A binder for this site on the ASCH domain-containing protein from Cyanophyceae faces a mixed surface, where aromatic and aliphatic side chains lie among polar groups and charges of both signs. It must cover the oily parts without leaving buried polar groups unpartnered.

Target sequence: MRIISLHQPWALLVAMNLKRFETRSWATPYRGKLAIHAAKRSVDSDGFLLIRKAFELDGRDFQQEQGWVEGLQFGCILAIADLTDCLLMESHPKIGAYYVEQNITLHAQGKPNAIIIETASDLERAVGDWRPGRYAWKLENIRPIANPIYYRGRQGLTIIREPMVVQQIEEQLALTDRIEQQLQAIKEAV

Starting minibinder, 65 residues: KLDEDDKEIFIKFMKPQLESLIKDLLDFFEDGDDDGFDEDDLEDFLEEFEDFFEEFEREMKKFDQ

Computed backbone of the complex, before any changes:
């Protein structure tokens, strides 16, 4: 399982499914499970205002929905995502920044890149760095971890080498699944 | 710009960061005897605590106008 480190609040925003693309200056051919790690660096009032802006752009009531505070953790793994695509960012004169699909694996095999023209939403633009020549890493199936796992972050895309950390991740995901099953059973019993 | 409606949430936002700084300090003392820990790392932690409280005090004054 691979891992990438983000500063807060961007790691939280990924864990809350408010940030669906990780924006980087470099591409990766890796596809699969990706642990989302929150770096140790603290967050100032600009980070607070970014969280509020993300809620507003997603149409959520920031004052009423305060549960995100418990997810603001540092130096730990917060969530598991599926890294499903790595897209090259381009600009369009009428619609501003957009991105196209760039399949690095197919390109390396001499096959033409598939091209999909999509625009980043106002929310994605607010929580990412959308400039031509950068890459959008598409994150799907976000699974928050019930209890954050403390872990030392590294630069770039790295591998979790500790089998016990992978086991802790799997145990936390299973706990989340059990909680969801219990909540569904409660709803059905009434 | 922070406003009065944000005051309670902002305090909750700052609390986990203080807890994280305290945890780093505690982990530091637990690991430091064996790892070649030096005074420069301790000074860095103390600067982070000072910066945290300066930021917190600065922002809280905006609510007490």
């Amino acid at each position: 399982m691979r891992i990438i480190s983000l500063h807060q609040p961007w790691a939280l925003l990924v864990a809350m499914n408010l940030k669906r693309f990780e924006t980087r200056s470099w591409a990766t051919p890796y596809r699969g499970k990706l642990a989302i790690h929150a770096a140790k660096r603290s967050v100032d009032s600009d980070g607070f205002l970014l969280i509020r802006k993300a809620f507003e752009l997603d149409g959520r009531d920031f004052q009423q929905e305060q549960g995100w505070v418990e997810g603001l953790q540092f130096g730990c793994i917060l969530a598991i995502a599926d890294l499903t695509d790595c897209l090259l960012m381009e600009s369009h004169p009428k619609i501003g920044a957009y991105y196209v699909e760039q399949n690095i694996t197919l390109h390396a095999q001499g096959k033409p890149n598939a091209i999909i023209i999509e625009t980043a939403s106002d929310l994605e633009r607010a929580v990412g760095d959308w400039r031509p020549g950068r890459y959008a890493w598409k994150l799907e199936n976000i699974r928050p971890i019930a209890n954050p796992i403390y872990y030392r972050g590294r630069q770039g895309l790295t591998i979790i080498r500790e089998p016990m950390v992978v086991q802790q991740i799997e145990e936390q995901l299973a706990l989340t699944d059990r909680i969801e099953q219990q909540l569904q059973a409660i709803k059905e019993a009434v | 710009k922070l406003d009065e409606d944000d005051k309670e949430i902002f305090i909750k936002f700052m609390k986990p960061q203080l807890e994280s700084l305290i945890k780093d300090l505690l982990d530091f003392f637990e690991d430091g005897d064996d790892d070649g820990f030096d005074e420069d790392d301790l000074e860095d932690f103390l600067e982070e605590f000072e910066d945290f409280f300066e930021e917190f005090e600065r922002e809280m004054k905006k609510f007490d106008q």

The binder's first helix lays Ile9, Phe10 and Phe13 around target Phe48, while its second helix meets target Ser45. Each variant is built on the current lead, the best design so far. All structures and outcomes are computed, not measured, and changes in binding express how a prediction model rates each interface.

## Variant 1

Q: What follows from L2I in the binder's opening loop and E59D in helix 2?

A: The pair is predicted to destabilize the complex. Binder Leu2 originally rests against target Phe48 and Leu49, and binder Glu59 hydrogen-bonds to target Ser45. A shorter aspartate might not reach, but the variant cannot be placed reliably, so the cause stays open.

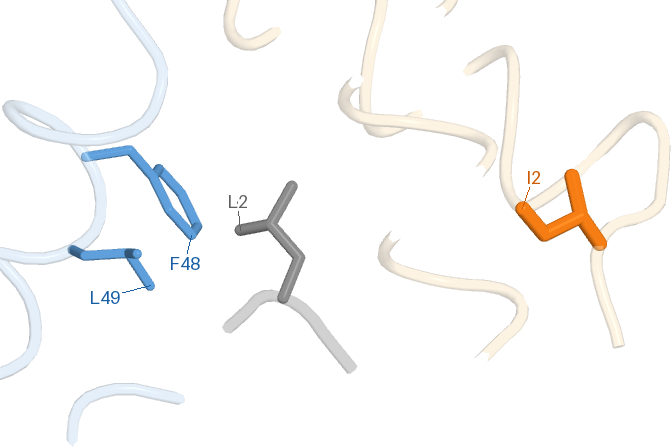
L2I overlaid on the earlier pose near target Phe48 and Leu49, with the old side chain gray, the new one orange and target residues blue. These views use one predicted model apiece and draw its polar contacts as dashes; a bond that most other predictions lack is treated as absent in the text.

## Variant 2

Q: How does K1H, at the binder's N-terminus, fare?

A: Predicted stability hardly moves, and the starting design remains the current lead. Both residues hydrogen-bond to target Arg52 through their backbone, which probably makes the side chain secondary.

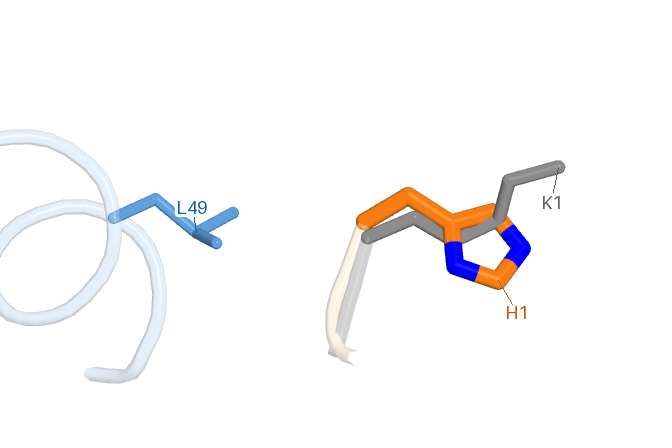
K1H beside target Leu49.

## Variant 3

Q: What do Q17N and K23D do in helix 1?

A: Together they are predicted to destabilize the complex. In the current lead, Gln17 hydrogen-bonds to the backbone of target Val43 and touches target Phe74, while binder Lys23 lies against target Tyr150. One swap shortens an amide and the other reverses a charge, but no dependable structure shows which matters.

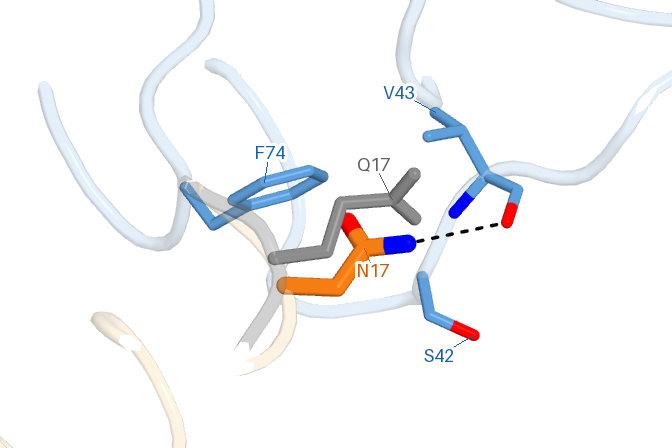
Q17N near target Ser42, Val43 and Phe74.

## Variant 4

Q: What is the effect of P16K, within helix 1?

A: This swap is predicted to stabilize the complex and joins the current lead. Proline only grazes the target, whereas lysine lies along target Val69, Glu70 and Leu72 and forms a salt bridge with Glu70. These contacts, and perhaps a more regular helix without proline, seem to outweigh binder Phe13 losing touch with target Ile51.

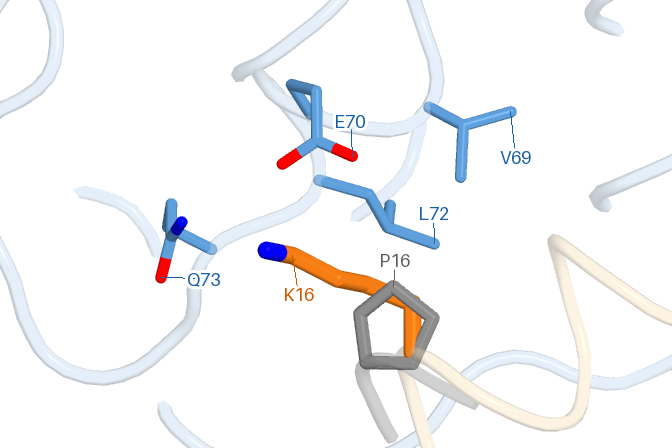
P16K with target Val69, Glu70, Leu72 and Gln73.

## Variant 5

Q: How do L2A in the opening loop and Q17M in helix 1 combine?

A: The prediction is a less stable complex, with an uncertain binding geometry. Alanine offers target Phe48 and Leu49 less surface than leucine, and methionine cannot donate glutamine's hydrogen bond to the target Val43 backbone. Either could be responsible.

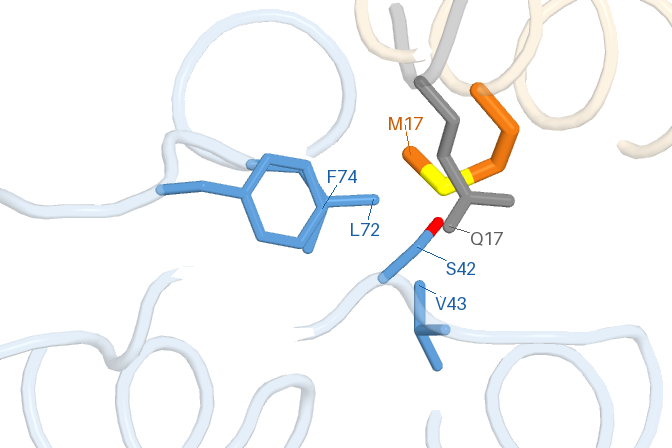
Q17M near target Ser42, Val43, Leu72 and Phe74.

## Variant 6

Q: What happens with I9M and Q17N, both in helix 1?

A: They are predicted to destabilize the complex. Binder Met9 keeps isoleucine's target neighbors, including Phe48, Phe62 and Trp68. Binder Asn17 retains the bond to target Val43 but trades target Phe74 for Ser42. Losing that aromatic contact may cost something, as may methionine's flexibility, though the effects cannot be separated.

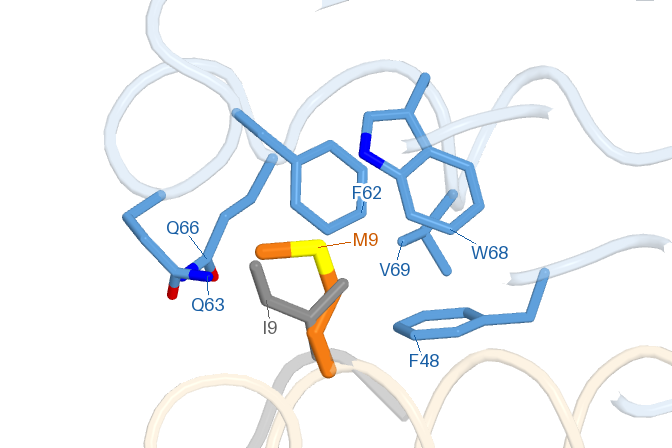
I9M among target Phe48, Phe62, Gln63, Gln66, Trp68 and Val69.

## Variant 7

Q: How does helix 1 take the aromatic swaps F10W and K16Y?

A: A large destabilization is predicted, and no trustworthy arrangement emerges. Tryptophan may be too bulky where binder Phe10 meets target Ser45 and Phe48. Tyrosine, being neutral, cannot replace the salt bridge from binder Lys16 to target Glu70.

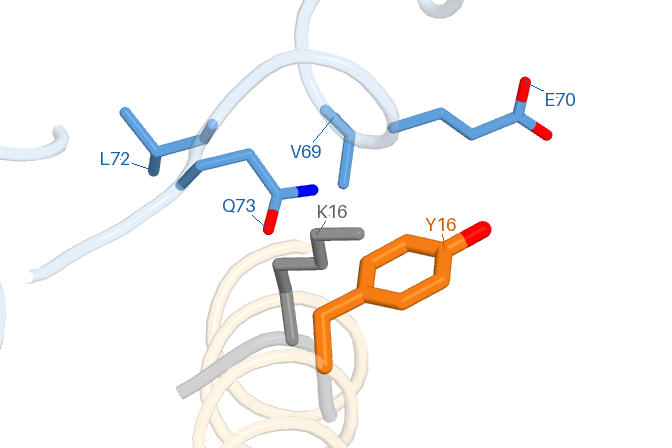
K16Y beside target Val69, Glu70, Leu72 and Gln73.

## Variant 8

Q: What does K12R change in helix 1?

A: Predicted stability stays about level, so Lys12 remains. Arginine keeps the hydrogen bond to target Gln66 and the contact with target Val69, and adds a salt bridge to target Glu70. That glutamate already pairs with binder Lys16, so another partner may add little.

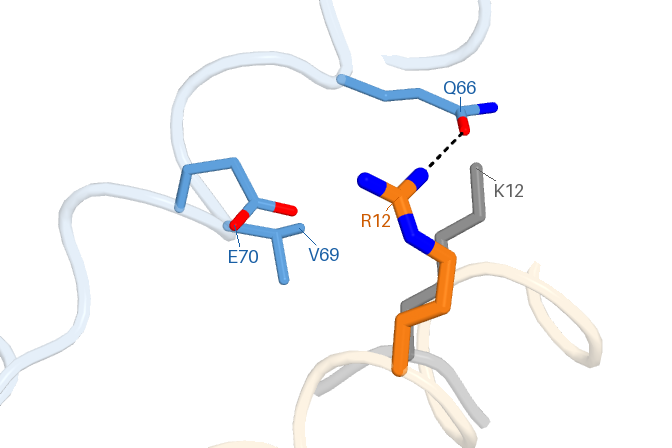
K12R with target Gln66, Val69 and Glu70.

## Variant 9

Q: What comes of E55D and E59M in helix 2?

A: The pair is predicted to stabilize the complex greatly, and both swaps are carried forward. Binder Met59 gives up glutamate's hydrogen bond to target Ser45 but still touches it and now reaches target Leu49, a suitable partner for a nonpolar chain. Binder Asp55 keeps the hydrogen bonds to the backbone and side chain of target Ser45 and nestles against it, despite the like charge of nearby target Asp44.

Closer packing plausibly explains the gain, though neither swap is tested alone. It comes even as binder Asp3 loses its salt bridge to target Arg52 and binder Leu2 leaves target Phe48.

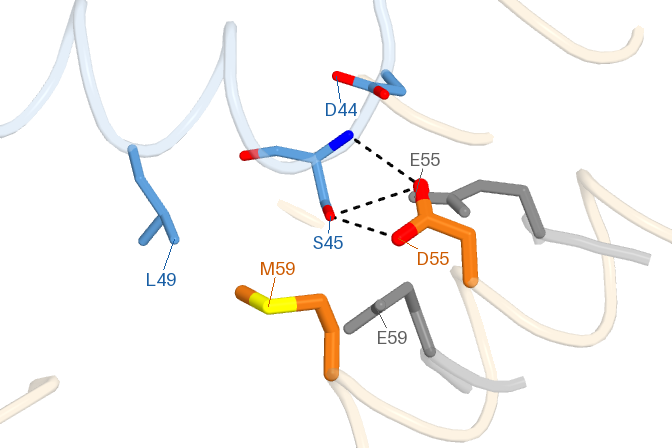
E55D and E59M near target Asp44, Ser45 and Leu49.

## Variant 10

Q: How do D5K and Q17S in helix 1 fare?

A: A more stable complex is predicted, making this the current lead. Binder Lys5 touches target Gln63 as aspartate does. Binder Gln17 by now only brushes the target, and serine restores the hydrogen bond to the target Val43 backbone. Binder Ile9 also gains contact with target Trp68, and binder Phe13 with target Gly47, although binder Leu2 leaves target Leu49. The small serine may let the helix settle, but the charge reversal could also contribute.

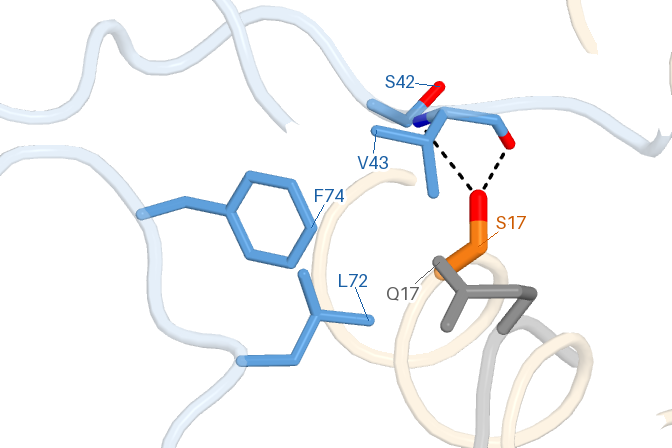
Q17S beside target Ser42, Val43, Leu72 and Phe74.

## Variant 11

Q: What does K12R do in this new setting?

A: The complex is predicted to be about as stable as before, and the swap is not kept. Arginine holds target Gln66 and adds contact with target Val69 and a salt bridge to Glu70. Binder Ser20 meanwhile loses its hydrogen bond to the target Lys40 backbone, a possible offset.

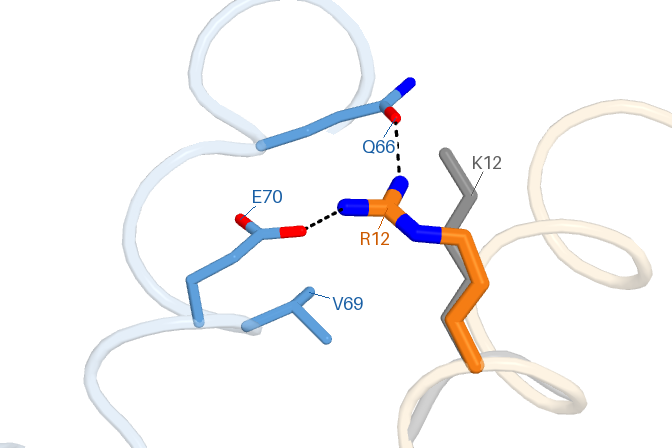
K12R near target Gln66, Val69 and Glu70.

## Variant 12

Q: What results from K12F in helix 1 with M59A in helix 2?

A: This combination is predicted to destabilize the complex severely, leaving the binder's placement in doubt. Phenylalanine cannot make lysine's hydrogen bond to target Gln66, and alanine is probably too short to cover target Ser45 and Leu49 as methionine does.

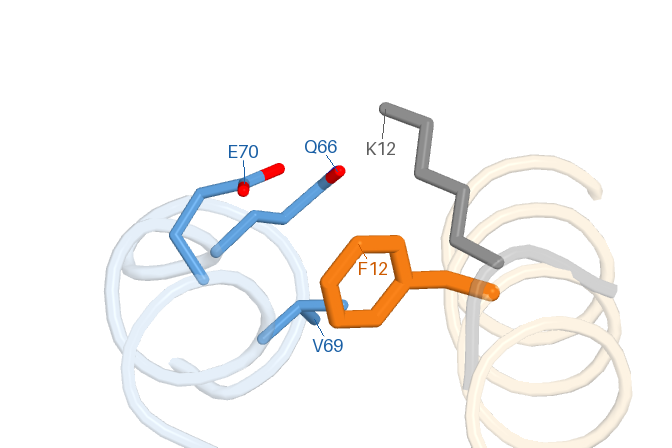
K12F overlaid on the earlier pose, with target Gln66, Val69 and Glu70.

## Variant 13

Q: How do M14R and S20Q in helix 1 affect the complex?

A: They are predicted to destabilize it. Binder Met14 scarcely reaches the target, while arginine contacts target Asp44 and hydrogen-bonds to the Val43 backbone. Binder Gln20 stays against target Phe74 but lacks serine's bond to target Lys40. Binder Phe13 and Ser17 lose packing against target Gly47 and Val43 respectively, suggesting that the longer side chains nudge the helix aside.

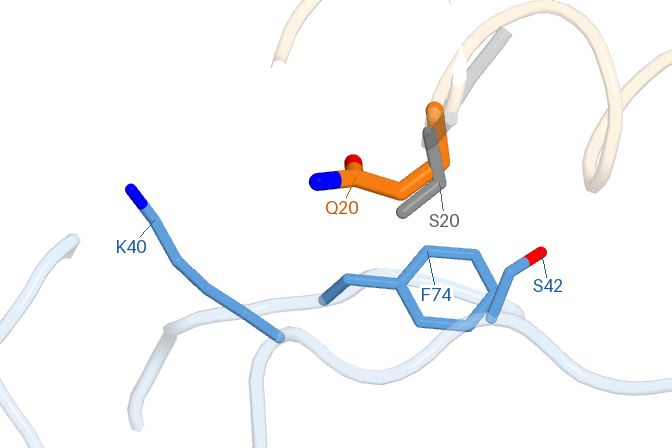
S20Q with target Lys40, Ser42 and Phe74.

## Variant 14

Q: What if K12R comes with the loop swap D35E?

A: No appreciable change in stability is predicted, and the current lead stands. Binder Arg12 again bridges to target Glu70, while neither acid at binder position 35 holds a target contact. Binder Ser17 gains hydrogen bonding to target Ser42 as binder Ser20 loses its bond to target Lys40, perhaps an even trade.

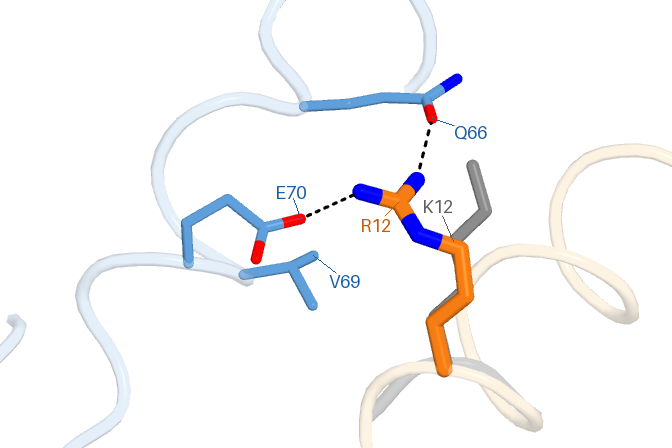
K12R beside target Gln66, Val69 and Glu70.

## Variant 15

Q: What does the charge reversal E19K do in helix 1?

A: It leaves predicted stability much the same and is not adopted. Neither side chain steadily engages the target. Binder Ser20 and Asp27 lose their hydrogen bond and salt bridge to target Lys40, apparently at little cost.

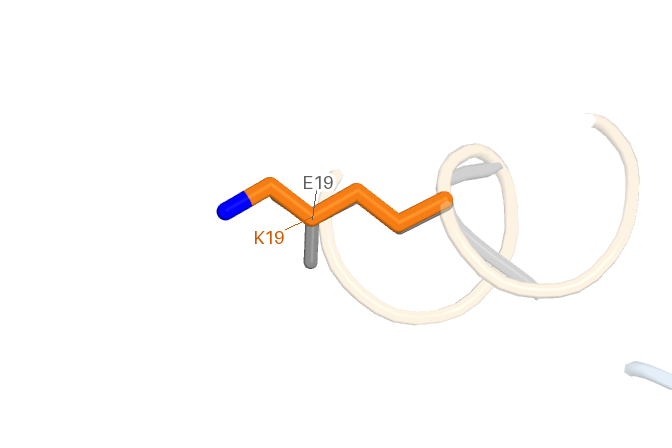
E19K, with no target residue close enough to draw.

## Variant 16

Q: What follows from F10M and L21Q in helix 1?

A: The swaps are predicted to destabilize the complex sharply. Binder Met10 still touches target Phe48 but loses target Ser45, and binder Gln21 meets target Ser42 as leucine does. So small a contact change does not explain so large an effect. Removing a rigid ring and making a nonpolar position polar might also loosen the binder's own packing.

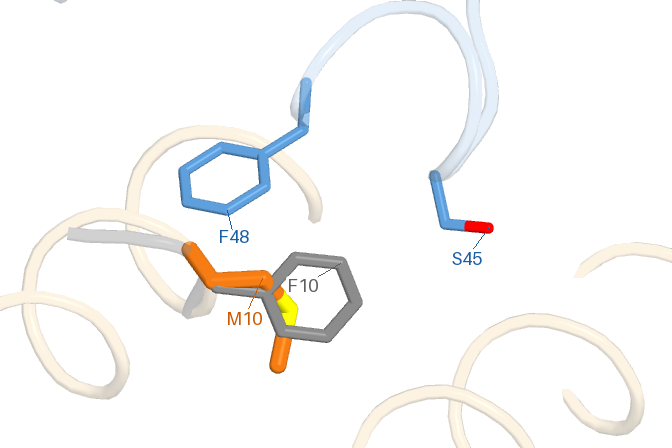
F10M near target Ser45 and Phe48.

## Variant 17

Q: How do K15E in helix 1 and E48D in helix 2 fare?

A: Predicted stability is essentially unchanged, and neither is kept. Both binder positions lack lasting target contacts before and after. Elsewhere, binder Ser17 gains hydrogen bonding to target Ser42, while binder Ser20 and Asp27 lose their bonds to target Lys40.

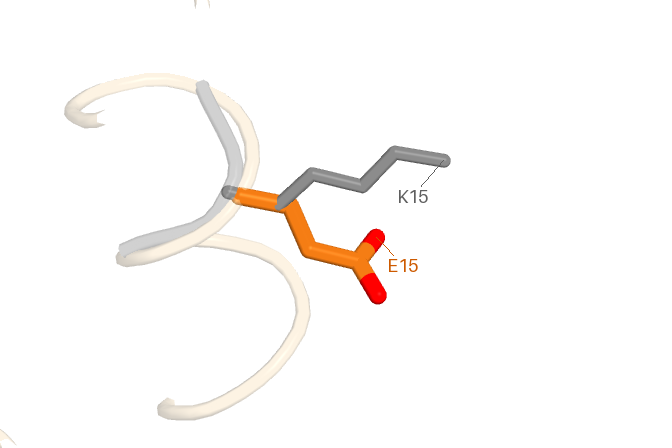
K15E, with no target residue near enough to show.

## What this target wants

The best design overall is variant 10, carrying D5K, P16K, Q17S, E55D and E59M. Its complex is predicted to be far more stable than the starting one, with a confidently modelled interface.

Final sequence: KLDEKDKEIFIKFMKKSLESLIKDLLDFFEDGDDDGFDEDDLEDFLEEFEDFFEDFERMMKKFDQ

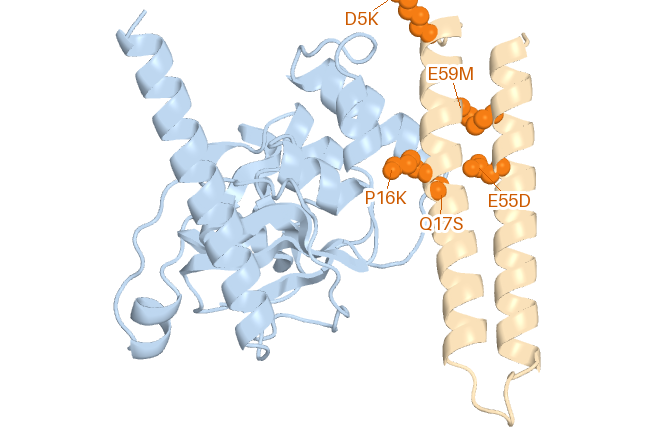
The final complex, with the target pale blue, the binder pale orange and side chains that differ from the start as orange spheres.

The predictions favor a nonpolar center of binder Ile9, Phe10 and Phe13 around target Phe48, extending to target Val43, Phe62, Trp68 and Leu72. Beside it, they favor a long cation at binder position 16 facing target Glu70, the only gain traced to a single swap. The preferred combinations put a small hydrogen-bond donor at binder position 17 for the target Val43 backbone, a short acid at 55 for target Ser45, and a long nonpolar chain at 59 for target Leu49. At the rim, binder Asp6 pairs with target Arg52, and lysine or arginine at binder position 12 serves target Gln66 about equally.

The predictions disfavor variants that replace binder Ile9 or Phe10, put aromatics at 12 or 16, shorten 59, enlarge 14 and 20, or make 21 polar, though each warning rests on paired swaps. Extra polar contacts do not by themselves raise predicted stability, and charge changes away from the interface leave it about the same.